Interviewer: The target is a thioredoxin domain-containing protein from Bacillaceae.

Target sequence: MIELNIEEINERLTKREDLFVFIYTPLCGTCTVAKKMLEVVEEMLPMIKIYTININQAPTFAQKWQVKSVPALYIFQKGFSVKQIYAFHSIMHVHQLLLPYTLIKKGDI

Starting minibinder: MSARDKLQKLFFNFMKFAMNALMGGGFLPEDERITRDEFEEMLELMRELGQDPEVADEVRRMKELFRRFYERWKAAQ

Here is the predicted structure of the unmutated complex.
């Protein structure tokens, strides 16, 4: 997974890109577990690329997109948030949540 | 069981294995820990499905991922 700053994320969203953005803080135990789950899922689903943002360095991102807590995974399509995931119950649960978005990406856009 | 059903079962067991490898021997809830039976079944399914042309490409990729995660798992023991 690749870390982005708020300017890089905003630039991609302005270009109407599709993004998976993992939102975290340092020294967060639940964030660490969620990050490891997403690392496995990204390896298993090579069509998915997940970017990370440290919310402590991007508070305006949290305000703009109404991020309620961390860890969070936000799914953007064409520059808009279409799914917000706050529950990382198991790696199977996370995989099942992301699987539908792999089927769309192979299609046309 | 169909080849697609077996592949899903392999995928499930592999995801548990990979999570165990990444935690570095750290604590996981019991339902997240891979059992010996699940690990052995994962290895058997990779061997069997590697011969099935319907899913062989996916199984080849999973075998490559298994090797990488297994090296991490060994290093953490």
């Amino acid at each position: 997974m690749i870390e982005l700053n708020i300017e890089e994320i905003n630039e991609r969203l302005t270009k109407r890109e599709d993004l998976f953005v993992f939102i975290y803080t340092p020294l967060c135990g639940t964030c660490t577990v969620a990050k490891k789950m997403l690392e496995v899922v990204e390896e298993m689903l090579p069509m998915i690329k997940i970017y990370t943002i440290n919310i402590n360095q991007a508070p305006t991102f949290a305000q703009k997109w109404q991020v309620k807590s961390v860890p969070a995974l936000y799914i953007f399509q064409k520059g808009f948030s279409v799914k917000q995931i706050y529950a990382f119950h198991s790696i199977m649960h996370v995989h099942q949540l992301l699987l539908p978005y792999t089927l769309i990406k192979k299609g046309d856009i | 069981m169909s080849a697609r059903d077996k592949l899903q079962k392999l995928f499930f067991n592999f995801m548990k294995f990979a999570m165990n490898a990444l935690m570095g021997g750290g604590f996981l809830p019991e339902d997240e820990r891979i059992t010996r039976d699940e690990f052995e079944e994962m290895l058997e399914l990779m061997r069997e499905l590697g011969q099935d042309p319907e899913v062989a490409d996916e199984v080849r990729r999973m075998k490559e991922l298994f090797r990488r995660f297994y090296e991490r798992w060994k290093a953490a023991q």

Designer: Every structure and binding outcome here is computed, not measured.

Interviewer: In the binder's first helix, Ala18 touches target Val40, and Met19 touches target Lys36, Met37 and Ile91. Is A18R/M19F predicted to outperform the starting baseline?

Designer: No, it underperforms badly, with no reliable binding pose. A long, charged arginine probably fits poorly against valine, though the rigid phenylalanine may also contribute.

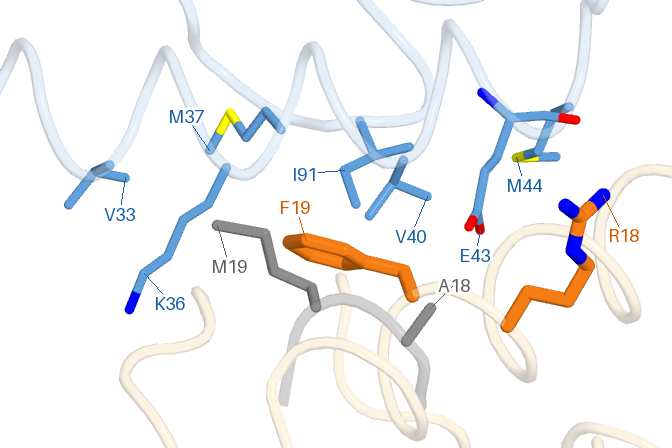
A18R/M19F near target Lys36, Met37, Val40 and Ile91, with old side chains gray, new ones orange and target residues blue. Dashes in these pictures mark polar contacts in a single prediction; a bond that most other predictions lack is treated as absent in the text.

Interviewer: Leu65, in the binder's third helix, rests against target Glu43. With L65G, does predicted binding drop?

Designer: Yes, and the pose becomes uncertain. Glycine removes the contacting side chain and may loosen the helix.

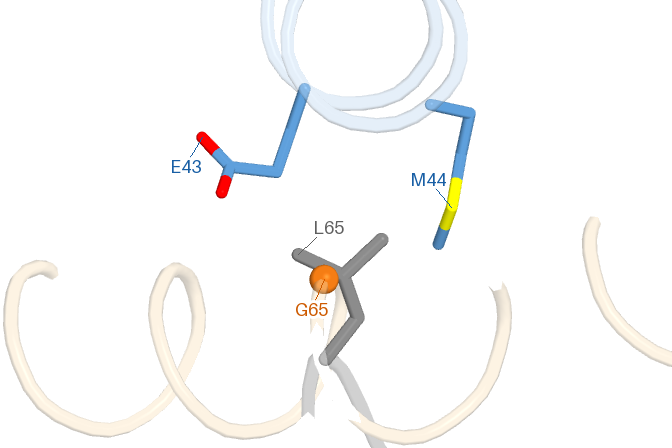
L65G near target Glu43 and Met44.

Interviewer: The binder's loop residue Glu32 touches target Ser90, and its third-helix Arg68 forms a salt bridge with target Glu43. Does the model find E32K/R68L an improvement?

Designer: It appears not; binding worsens greatly, without a dependable pose. One mutation reverses a charge and the other removes the bridging group, so either could matter.

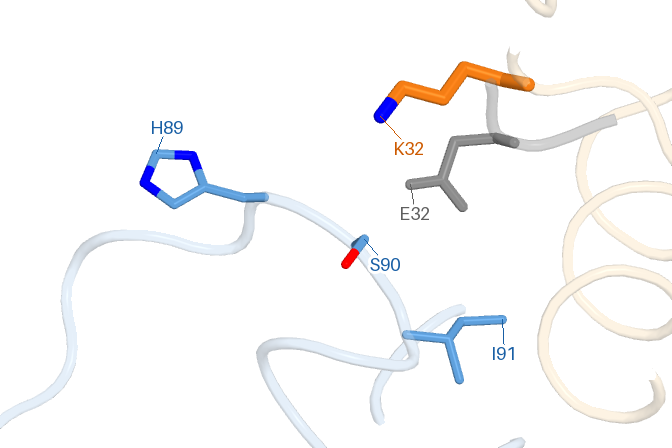
E32K near target His89, Ser90 and Ile91.

Interviewer: Does R68M, changing only that salt-bridging residue, represent a predicted improvement?

Designer: No, a regression, with no convincing placement. Methionine is long but uncharged, so the lost attraction to target Glu43 is a likely cause.

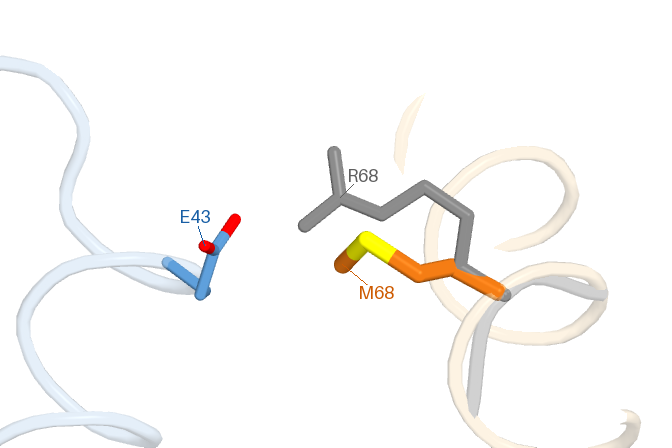
R68M near target Glu43, overlaid on the earlier design's pose.

Interviewer: Binder Met15, in the first helix, contacts target Met44, Ile91, Met92 and His95. Phe69, in the third, contacts target Val40 and Glu43. Should we expect M15L/F69H to outperform the baseline?

Designer: Yes, and it becomes the new baseline. Leu15 keeps all of methionine's partners and His69 hydrogen-bonds to Glu43, although binder Met23 leaves target Lys36. A polar ring plausibly suits the carboxylate, but neither mutation is isolated.

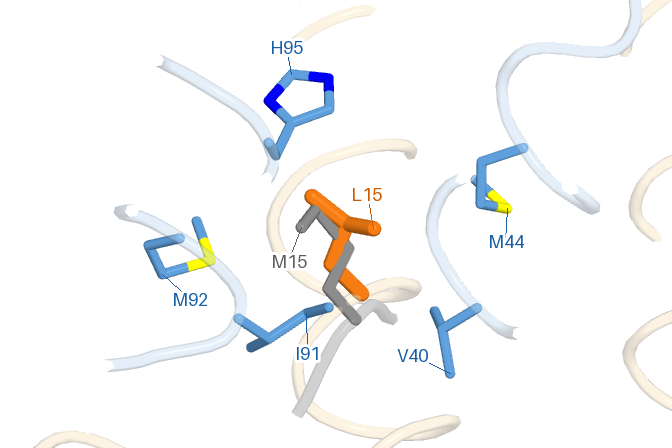
M15L among target Val40, Met44, Ile91, Met92 and His95.

Interviewer: In the binder's first helix, Phe12 touches target Met92. Leu22 touches target Val40 and Lys36, with a backbone hydrogen bond to the latter. Judge F12R/L22F: does computed binding drop?

Designer: Yes, it drops, and no clear pose emerges. Arginine may be too polar for Met92, or phenylalanine too bulky at 22.

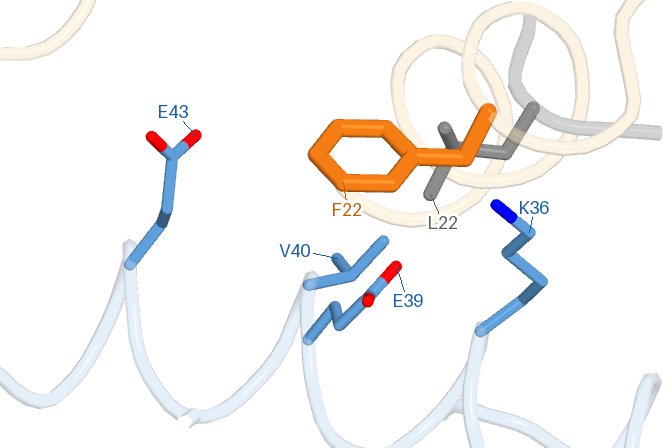
L22F near target Lys36, Glu39, Val40 and Glu43.

Interviewer: Binder Leu15 sits among target Met44, Ile91, Met92 and His95. Is the binder predicted to benefit from L15K?

Designer: It appears not; binding worsens sharply and the placement is unreliable. Burying a charge in this largely hydrophobic patch is probably costly.

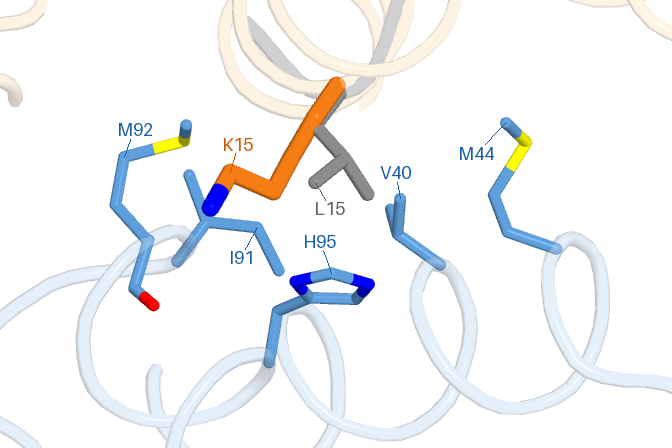
L15K among target Met44, Ile91, Met92 and His95, overlaid on the earlier design's pose.

Interviewer: Next door, binder Phe14 leans on target Met44. Does F14I represent a modelled improvement?

Designer: No, a regression, with the pose in doubt. Isoleucine is hydrophobic too, but its shorter, branched shape may cover methionine less well than a flat ring.

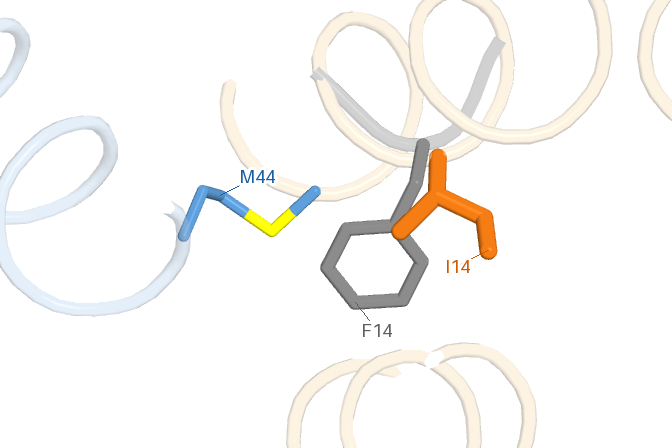
F14I beside target Met44.

Interviewer: Back to binder Phe12, against target Met92. Is it correct that F12S outperforms the baseline in the prediction?

Designer: Incorrect; it underperforms. Ser12 only grazes Met92, suggesting that this position needs a larger nonpolar surface.

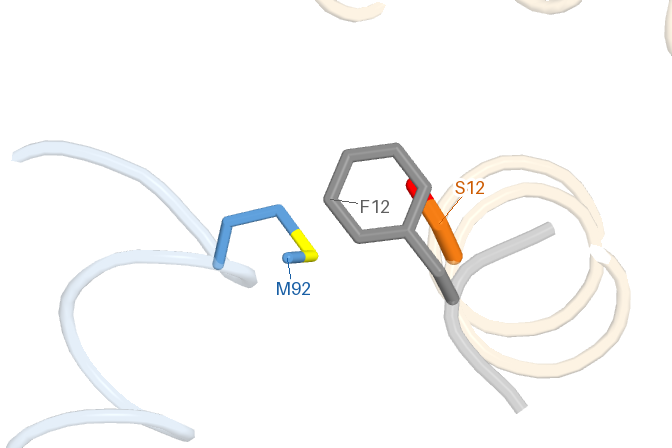
F12S beside target Met92.

Interviewer: L15A/A18E changes the binder's leucine in the target's Met44 and Ile91 patch, and its alanine facing target Val40. Does predicted binding drop?

Designer: Yes, steeply, with no trustworthy pose. Alanine would leave the patch underfilled, while glutamate would put a charge against valine. Both could contribute.

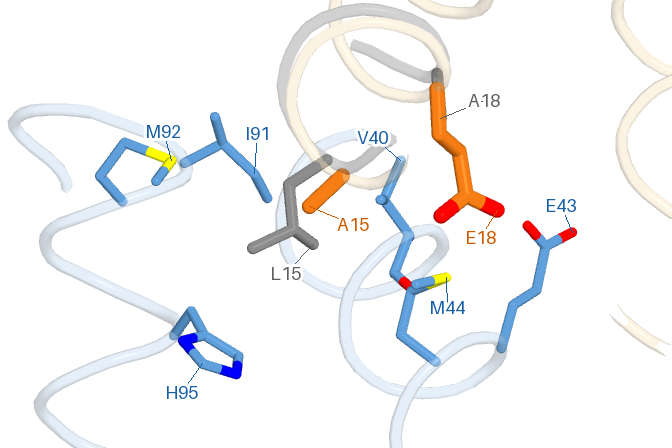
L15A/A18E near target Val40, Met44 and Ile91, overlaid on the earlier design's pose.

Interviewer: Binder Phe14 touches target Met44. Arg61, in the binder's third helix, touches target Pro46 and hydrogen-bonds to the backbone of target Glu43. Does F14W/R61W improve the computed binding?

Designer: It appears not; binding is much worse and the pose unresolved. Two tryptophans may crowd this region, and the one at 61 could struggle to reproduce arginine's hydrogen bond.

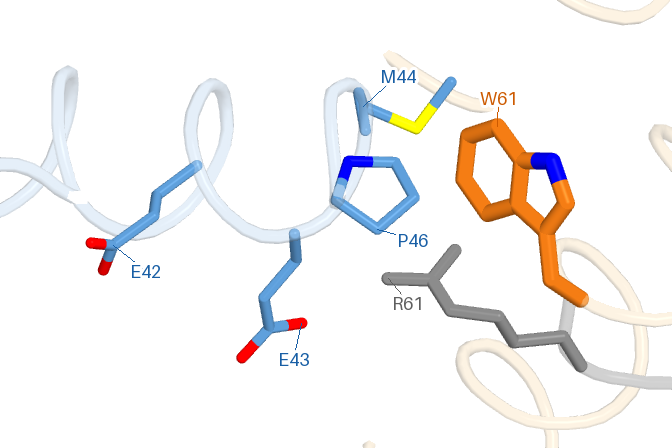
R61W near target Glu43, Met44 and Pro46.

Interviewer: Does F12Y, at the binder ring touching target Met92, represent a predicted improvement?

Designer: No; binding is neither better nor worse, so Phe12 stays. Tyrosine still rests on Met92, suggesting that the ring matters and the hydroxyl adds little.

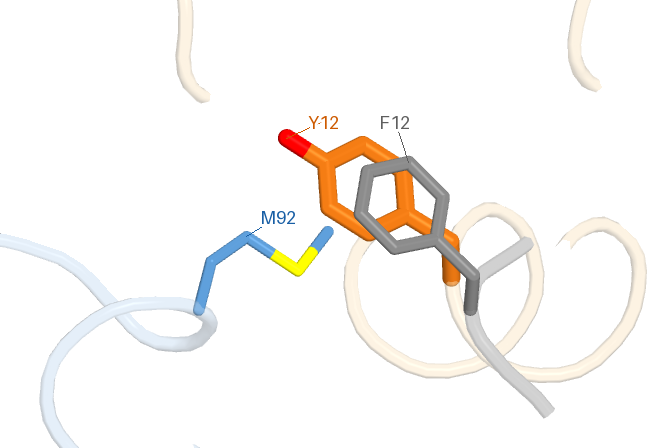
F12Y beside target Met92.

Interviewer: Binder Leu15 contacts target Met44, Ile91, Met92 and His95, while binder His69 hydrogen-bonds to target Glu43. Is L15E/H69W expected to outperform the baseline?

Designer: No, it underperforms, and the pose shifts. Glu15 keeps only Ile91, and Trp69 touches target Val40 instead of bonding to Glu43. Binder Met23 reaches target Val33 and Lys36, but Leu22 loses Lys36 and Glu32 loses Ser90. The charge at 15 and the lost hydrogen bond are both plausible causes.

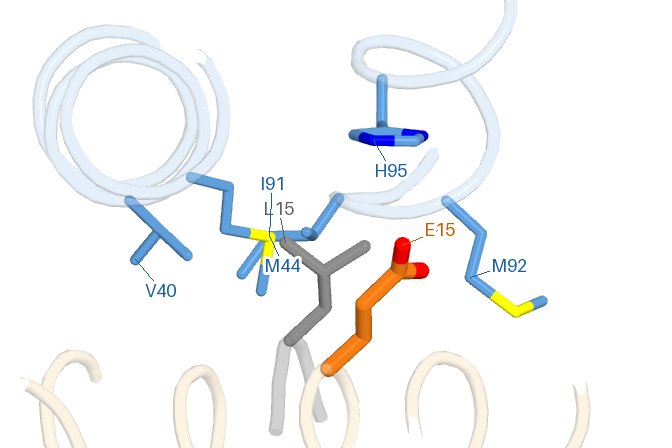
L15E among target Met44, Ile91, Met92 and His95.

Interviewer: Take L15N/A18L, again at the binder positions facing the target's Ile91 patch and Val40. Does modelled binding drop?

Designer: Yes, heavily, leaving no credible pose. Asparagine brings a polar amide into the patch, and leucine may overfill alanine's space. Their effects cannot be separated.

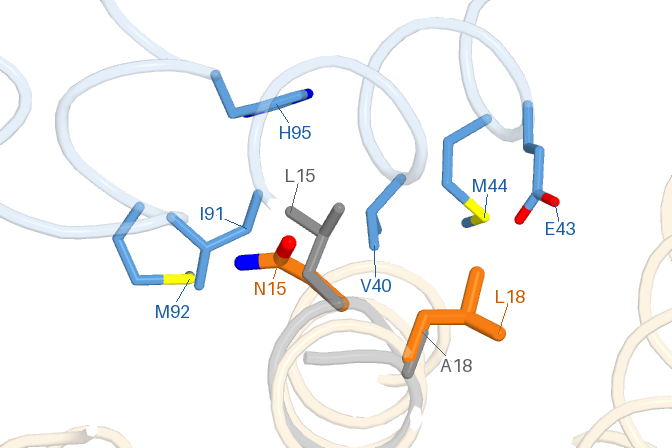
L15N/A18L near target Val40, Met44 and Ile91, overlaid on the earlier design's pose.

Interviewer: Binder Met19 lies against target Lys36, Met37 and Ile91. Does M19L improve the binder's predicted binding?

Designer: It appears so, by a large margin, making this the baseline. Leu19 keeps the same partners. Binder Met23 gains target Val33 and Lys36, and Glu32 gains target Met37, while Leu15 loses Met44 and Leu22 loses its backbone hydrogen bond. Compact leucine may let the helix settle more snugly, though the contacts alone don't explain so large a gain.

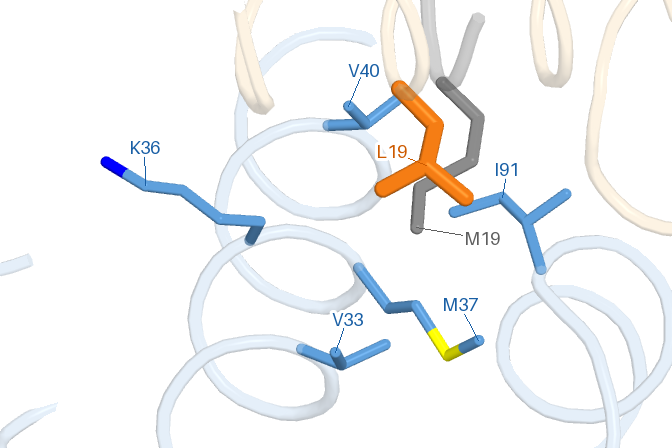
M19L near target Val33, Lys36, Met37 and Ile91.

Interviewer: Binder Leu22 now touches just target Lys36. Does L22F alone represent a computed improvement?

Designer: No, a large regression. Phe22 reaches target Glu39 and Val40 as well as Lys36, but binder Leu15 loses Met92, Glu32 loses Met37, and His69 no longer nestles against Glu43. The ring probably gains local contact by disturbing the wider fit.

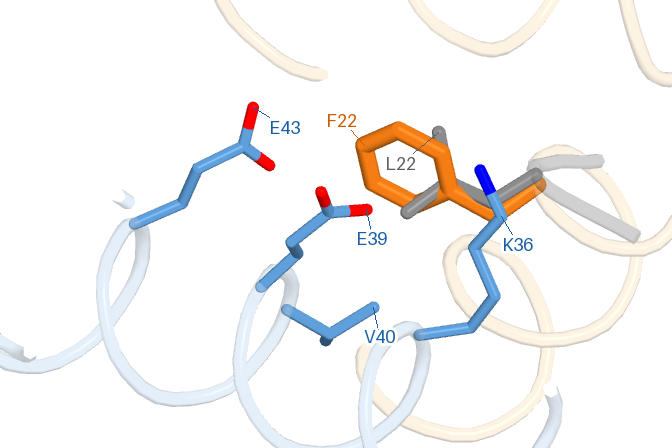
L22F near target Lys36, Glu39 and Val40.

Interviewer: Binder Ala18 faces target Val40. Binder Glu32 touches target Met37 and Ser90 and hydrogen-bonds to the backbone of Ile91. Is A18P/E32P predicted to outperform the baseline?

Designer: No, it falls far short, with no well-defined pose. Proline could kink the helix at 18, and at 32 it lacks glutamate's hydrogen-bonding side chain.

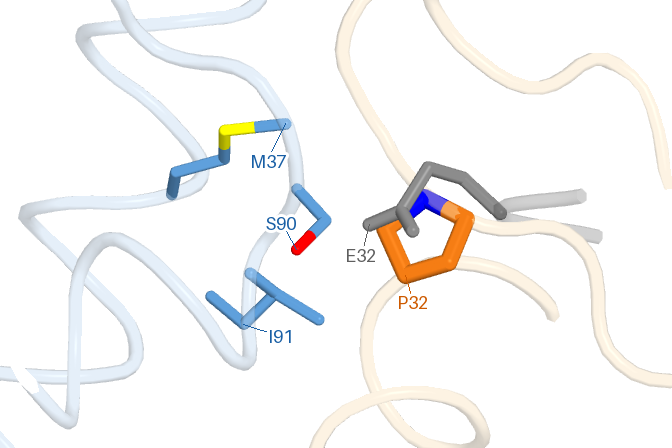
E32P near target Met37, Ser90 and Ile91, overlaid on the earlier design's pose.

Interviewer: F11Y/E32L changes that same glutamate and the binder's first-helix Phe11, which touches target Met44 and His95. Does predicted binding drop?

Designer: Yes, greatly. Tyr11 keeps only Met44, Leu32 keeps only Met37, and binder Met23 loses target Val33. Losing the hydrogen bond to Ile91 may hurt, but tyrosine's hydroxyl could share the blame.

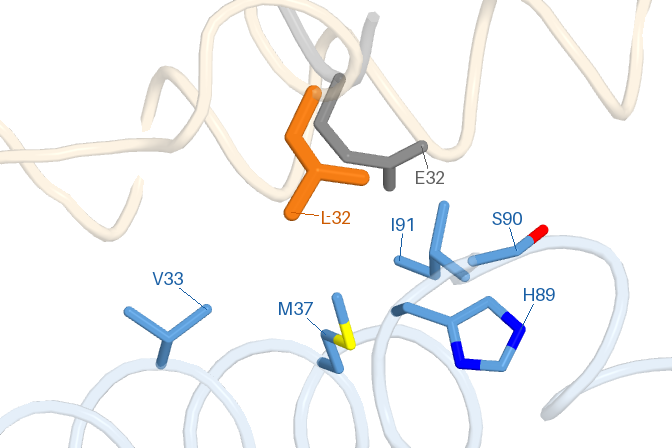
E32L near target Met37, Ser90 and Ile91.

Interviewer: Binder Phe11 touches target Met44 and His95, and Leu15 now touches target Ile91, Met92 and His95. Does the model find the binder improved by F11I/L15M?

Designer: It appears so, and both mutations are kept. Ile11 touches only Met44. Met15 gives up Met92 but spans target Val40, Met44, Ile91 and His95. Binder Glu32 loses Met37, and His69 sits less closely against Glu43 while keeping its hydrogen bond. A smaller residue at 11 may give flexible methionine room, but the gain belongs to the pair.

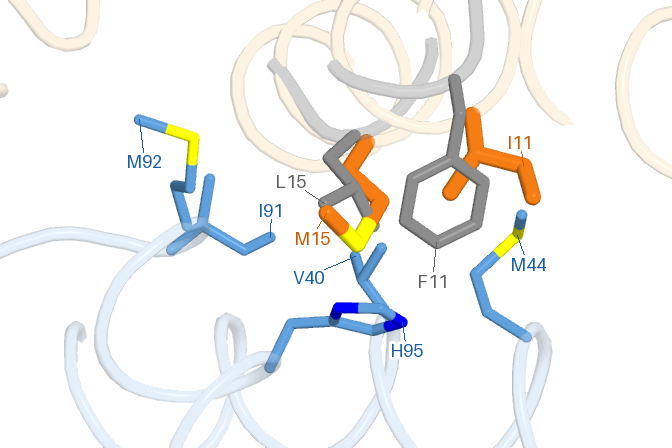
F11I/L15M near target Val40, Met44, Ile91, Met92 and His95.

Interviewer: Which design comes out best overall?

Designer: That last variant, which carries F11I/M19L/F69H relative to the start, with methionine restored at 15. It is predicted to bind far better than the starting design, with a confidently modelled interface.

Final sequence: MSARDKLQKLIFNFMKFALNALMGGGFLPEDERITRDEFEEMLELMRELGQDPEVADEVRRMKELFRRHYERWKAAQ

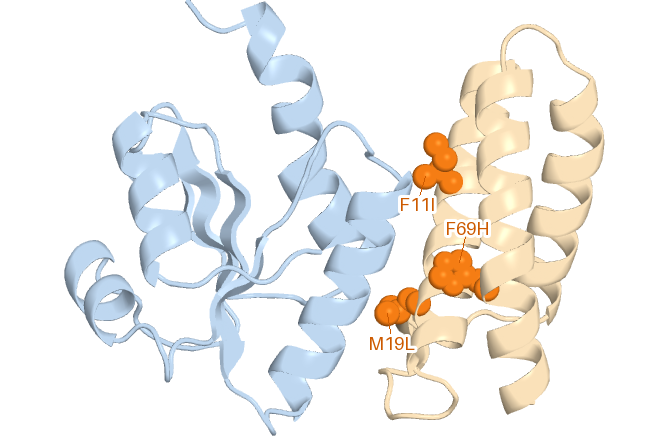
The final complex, with the target pale blue, the binder pale orange and side chains that differ from the start as orange spheres.

Interviewer: What does this target want from a binder?

Designer: The predictions favor a hydrophobic first helix laid across target Met37, Val40, Met44, Ile91 and Met92. On the binder, that means methionine or leucine at 15, leucine at 19 and 22, phenylalanine or tyrosine at 12, and phenylalanine at 14. Isoleucine suits 11 alongside Met15. Alanine is the safest choice at 18, though every replacement there comes with a second mutation.

Around that core, they favor polar partners: binder Glu32 for the backbone of target Ile91, and Arg61 and His69 for target Glu43, with Leu65 resting alongside. These polar choices also rest on paired mutations. Arg68 fares better than methionine in the starting design, although its salt bridge is absent from the final model.

They disfavor charged or polar residues at 15, serine at 12, glycine at 65 and phenylalanine at 22, where touching more of the target comes with much weaker predicted binding.